The target was an aminotransferase from Mesorhizobium.

Target sequence: MDRLDLIANAADMGDLLMAELKSLAKRFPFISDVRGKGLLLGAEMVADPDTLRPIAQAKKATQRLLDLAYERGLIIYGRKVKGGVDGDNFMVAPPMIVTREQVGEIVAIIGDSLQALAGELDLPVEG

Starting nanobody, numbered sequentially along the chain: QVQLVESGGGSVQPGESLRLSCQASGRLSGGGIMAWYRQAPGKQRELVARIVGAGITRYGDSAWGRFTISRDNTRNTVYLQMTSLNVEDTAVYYCNGGFLDLFSPGGLDDYWGRGTQVTVSS

All structures and binding effects were computed, and none was measured.

## Variant 1: F99->N/F103->V

The double replacement F99->N/F103->V in the binder's CDR3 was predicted to diminish binding, and the starting design was kept. F99 had rested against target Y70, G73 and I75, and F103 against target I76 and Y77. The variant could not be placed reliably on the target. A small polar amide and a short branched side chain probably covered this largely nonpolar surface less well than two aromatic rings, though their separate effects were unknown.

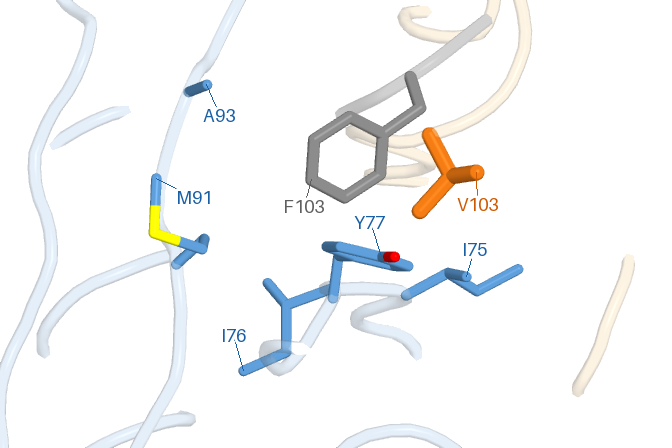
Binder F103->V, with the old side chain in gray, the new one in orange, and target I75, I76, Y77, M91 and A93 in blue. Here and below, any dashes link polar atoms that lie close in one sampled model; the text counts only contacts that most of the models share.

## Variant 2: D101->N

D101->N in CDR3 was predicted to be tolerated, with essentially no change, so the starting design stayed. Aspartate and asparagine both lay against target I75. They are similar in shape, which suggested that the negative charge mattered little here.

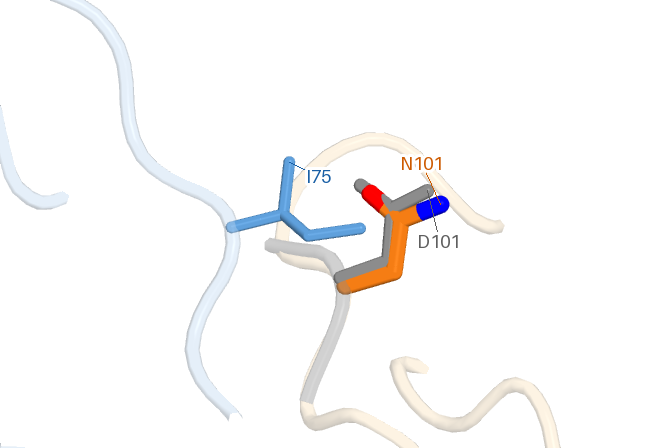
Binder D101->N beside target I75.

## Variant 3: R50->Y/G53->Y

With R50->Y/G53->Y in CDR2, predicted affinity was lower than for the starting design, and the pair was dropped. Binder R50 had formed a salt bridge with target E105, while G53 had only grazed target R72 and D112. No dependable binding geometry emerged for the variant. Tyrosine could not supply the charge at position 50, and its ring may have been too bulky at 53.

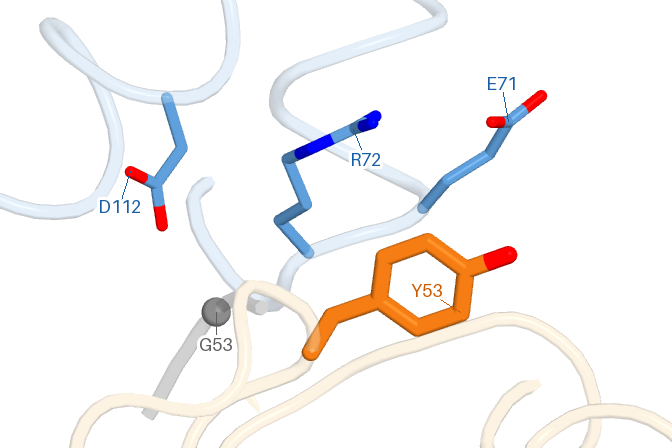
Binder G53->Y, overlaid on the earlier design's pose, near target E71, R72 and D112.

## Variant 4: R50->Y

R50->Y alone was predicted to be harmful, leaving the starting design in place. Its position on the target was again uncertain. Replacing this arginine was therefore enough to set the design back, probably because a neutral ring could not reproduce the salt bridge to target E105.

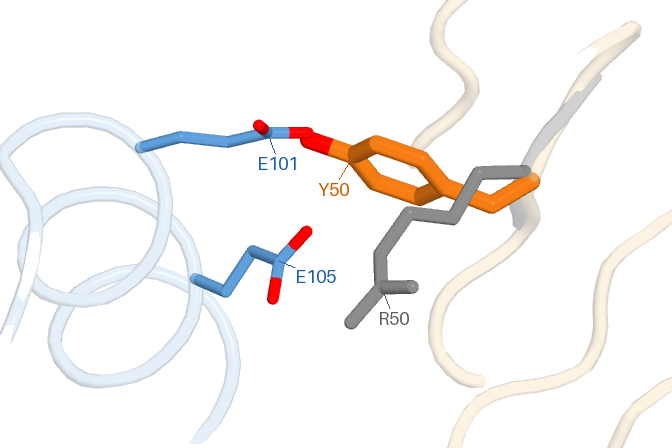
Binder R50->Y, overlaid on the earlier design's pose, with target E101 and E105.

## Variant 5: F99->R/G106->S

F99->R/G106->S in CDR3 was predicted to boost binding, and this variant became the best design so far. Binder R99 kept the phenylalanine's contacts with target Y70, G73 and I75 and added a hydrogen bond to the Y70 backbone. Binder S106 only brushed target P95 and I97, much as glycine had brushed I97. Elsewhere, binder L102 lost its contact with target I106.

Arginine's flat guanidinium group can both lie against a surface and donate hydrogen bonds. That made R99 the likelier source of the gain, although neither replacement was tried alone.

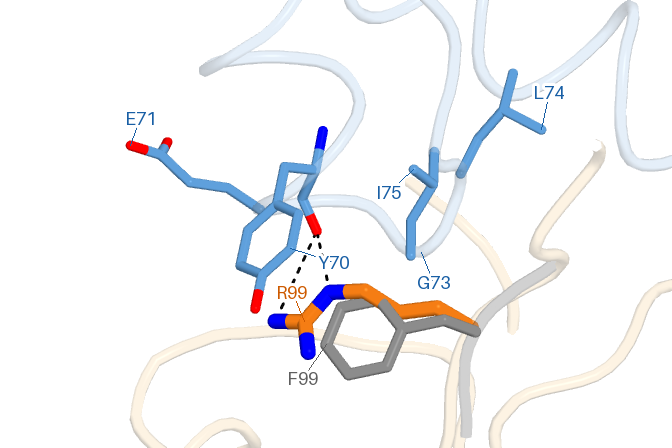
Binder F99->R among target Y70, E71, G73, L74 and I75.

## Variant 6: L100->H/D101->N

Predicted affinity was much higher with L100->H/D101->N in CDR3, and both replacements were carried forward. Binder L100 had made backbone-to-backbone hydrogen bonds with target G73 and I75 and leaned on target L74 and E105. H100 preserved all of this, reached target Q102 and I106 as well, and formed a hydrogen bond to E105. Binder N101 stayed against target I75, and binder A54 settled against target D112.

Histidine seemed to suit this mixed site, offering a ring to the nonpolar residues and a hydrogen bond donor to the glutamate. D101->N had made little difference alone, which pointed to H100, but that test had been on the starting design.

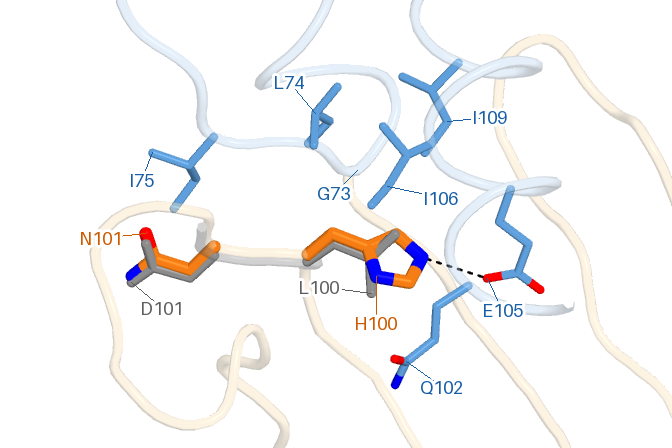
Binder L100->H/D101->N with target G73, L74, I75, Q102, E105, I106 and I109.

## Variant 7: R58->M/G98->Y

R58->M/G98->Y, spanning CDR2 and CDR3, was predicted to be severely damaging and was not kept. Binder R58 had formed salt bridges with target E101 and E105, whereas the neutral M58 scarcely reached E101. Binder G98 had lightly touched target G73, and Y98 made a hydrogen bond to target E105.

Binder R50 gained a salt bridge to target E101, but binder I33 and A54 lost their packing against target G73 and D112, respectively. The backbone hydrogen bond between binder G53 and target R72 also disappeared. The new contacts apparently could not offset the lost charge and a poorer fit nearby.

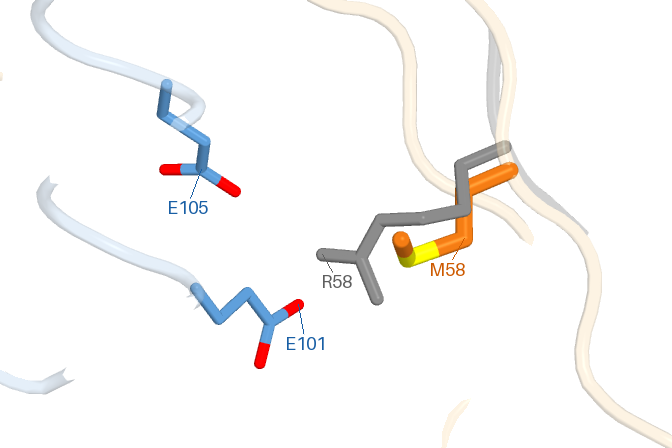
Binder R58->M opposite target E101 and E105.

## Variant 8: G30->R/V52->Y

The G30->R/V52->Y variant was superior by the score and became the best design so far. In CDR2, V52 had rested on target I109, and the larger Y52 spanned both I109 and E105. In CDR1, R30 only skimmed target Y70 and E71, little more than glycine's glancing contact with E71. Broader coverage of the target helix by the tyrosine was a plausible explanation, though a contribution from the added positive charge could not be excluded.

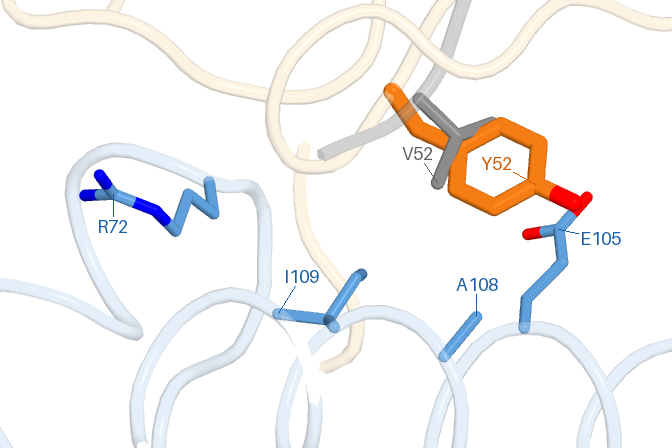
Binder V52->Y with target R72, E105, A108 and I109.

## Variant 9: R99->M

The single CDR3 replacement R99->M was predicted to diminish binding sharply, so arginine stayed. R99 had contacted target Y70, G73 and I75 and hydrogen-bonded to the Y70 backbone, while the variant gave no trustworthy model of the complex. Methionine is long, but its side chain cannot donate that bond. It also lacks the flat group shared by arginine and the original phenylalanine, so shape may have mattered too.

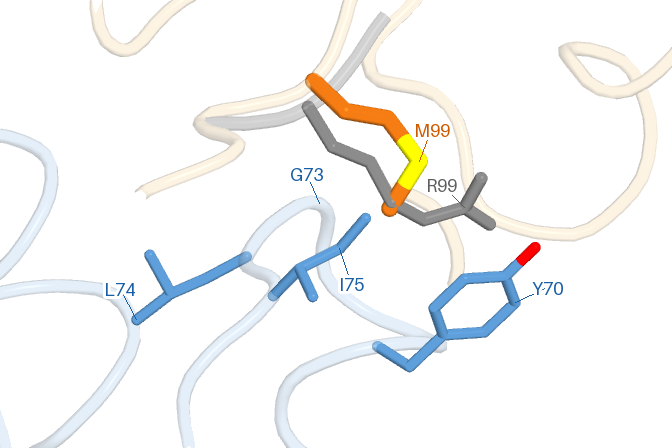
Binder R99->M near target Y70, G73, L74 and I75.

## Variant 10: I33->F/A54->H

I33->F/A54->H, in CDR1 and CDR2, was far inferior by the score, and the best design so far was unchanged. Binder I33 had fitted against target G73 and I109. Binder A54 had sat against target D112 and hydrogen-bonded to it through the backbone. Both replacements added bulk where the proteins were already close, so crowding was a possible cause, but the variant's placement was too uncertain to show it.

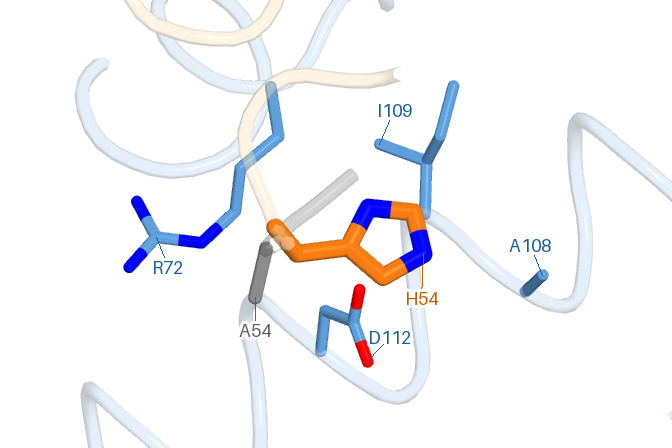
Binder A54->H, overlaid on the earlier design's pose, with target R72, A108, I109 and D112.

## Variant 11: G31->T/R99->K

G31->T/R99->K gave a much lower predicted affinity and was discarded. Binder G31 in CDR1 had made only marginal contact with target E71, and the new contacts could not be assigned with confidence. Lysine kept the positive charge at 99 but may have failed to reproduce arginine's flat packing and hydrogen bond at target Y70. Losing a flexible glycine could also have strained CDR1.

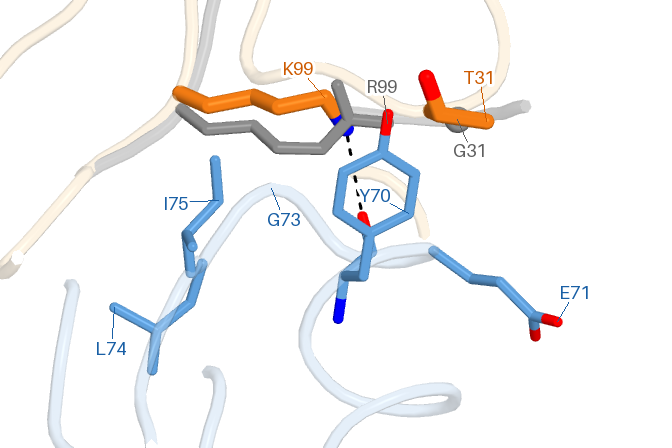
Binder G31->T/R99->K with target Y70, E71, G73, L74 and I75.

## Variant 12: R30->N/Y52->T

R30->N/Y52->T was predicted to be very harmful, and the best design so far was retained. Binder N30, like R30, stayed on the fringe of target Y70 and E71. T52 only grazed target R72 and E105, giving up the tyrosine's packing on E105 and I109.

Hydrogen bonds from the backbones of binder G32 and A54 to target E71 and D112, respectively, were also lost, as was the packing of binder R50 against target E105. Threonine may have been too small to support the surrounding interface, although its effect was not isolated.

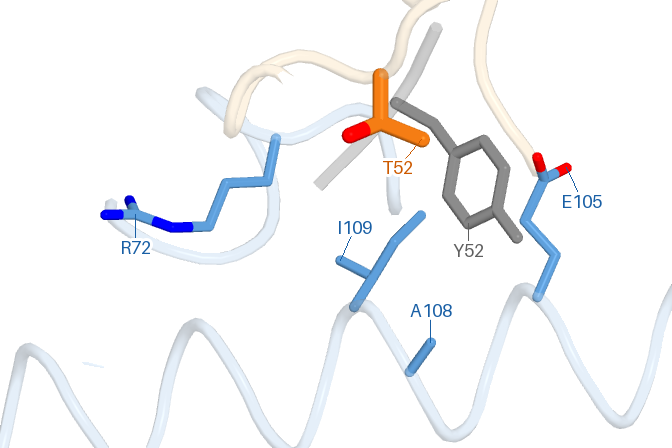
Binder Y52->T near target R72, E105, A108 and I109.

## Variant 13: R27->V

R27->V in CDR1 was predicted to be advantageous and was adopted into the best design so far. Binder R27 had hydrogen-bonded to target Y70 in the starting design, but by this stage it only brushed that residue, as did V27. The contacts did not explain the gain.

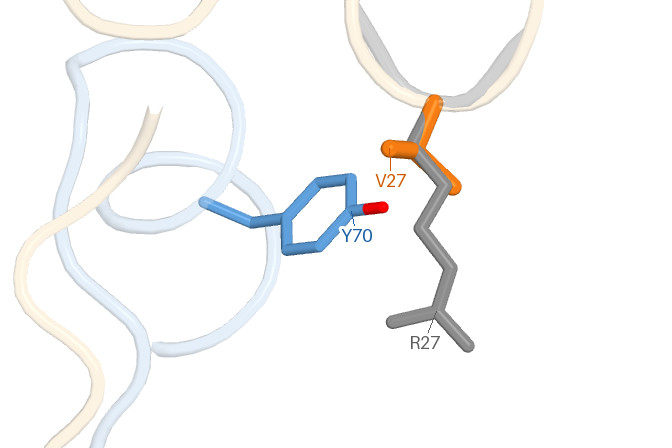
Binder R27->V beside target Y70.

## Variant 14: R99->P/H100->L

In CDR3, R99->P/H100->L was predicted to diminish binding greatly, and neither replacement was kept. No reliable bound arrangement was found. The pair removed the side chains that had hydrogen-bonded to the target's Y70 backbone and to its E105. Proline might also have distorted the loop next to position 100, whose backbone had paired with target G73 and I75.

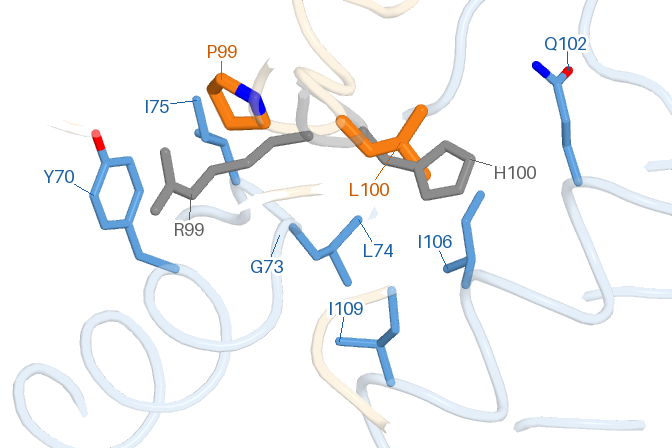
Binder R99->P/H100->L with target Y70, G73, L74, I75, Q102, I106 and I109.

## Variant 15: R99->K/L108->A

With R99->K/L108->A in CDR3, predicted affinity was far lower than for the best design so far, and the variant was set aside. How it sat on the target was unclear. Binder L108 had hardly touched target Q102, so the loss of arginine's fit against target Y70, G73 and I75 seemed the likelier cause. Lysine was never tried alone, however, and L108 could have helped shape the loop.

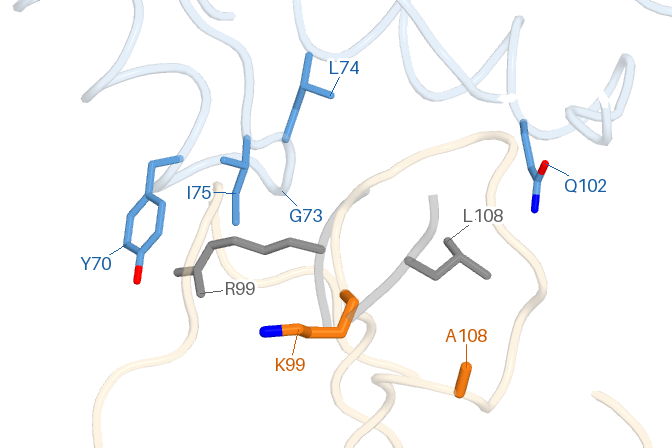
Binder R99->K/L108->A, overlaid on the earlier design's pose, with target Y70, G73, L74, I75 and Q102.

## Final design

The best design overall was variant 13, which carried R27->V/G30->R/V52->Y/F99->R/L100->H/D101->N/G106->S. Its predicted affinity was far higher than that of the starting design, and its interface was modelled with confidence.

Final sequence: QVQLVESGGGSVQPGESLRLSCQASGVLSRGGIMAWYRQAPGKQRELVARIYGAGITRYGDSAWGRFTISRDNTRNTVYLQMTSLNVEDTAVYYCNGGRHNLFSPSGLDDYWGRGTQVTVSS

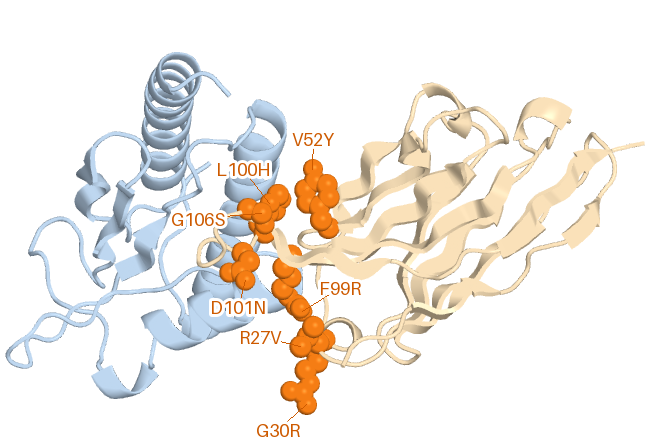
The whole final complex, with the target in pale blue, the binder in pale orange, and side chains that differ from the start as orange spheres.

## What the predictions favored

Along target residues Y70 to Y77, the predictions favored a CDR3 that combined backbone hydrogen bonds with side chain packing. Arginine was preferred at binder position 99 and histidine at 100, each offering a flat group and a hydrogen bond, to the target's Y70 backbone and its E105, respectively. Hydrophobic residues completed this patch: binder L102 covered target L74, I76, V92, A93 and P94, and binder F103 covered target I75 and Y77. Binder position 101 accepted aspartate or asparagine.

Against the target's acidic helix, the favored binder kept positive charges at R50 and R58 for target E101 and E105, with a large aromatic residue at 52 across target E105 and I109. It retained I33 and the small G32, G53 and A54, whose backbones bonded to target E71, R72 and D112. Valine was preferred to arginine at binder position 27, for no evident reason.

The clearest replacements to avoid were R50->Y and R99->M, each predicted to be harmful alone. Paired replacements also argued, less directly, against lysine, asparagine or proline at binder position 99, removing the charge at 58, shrinking 52 or 103, and adding bulk at 33, 54 or 98.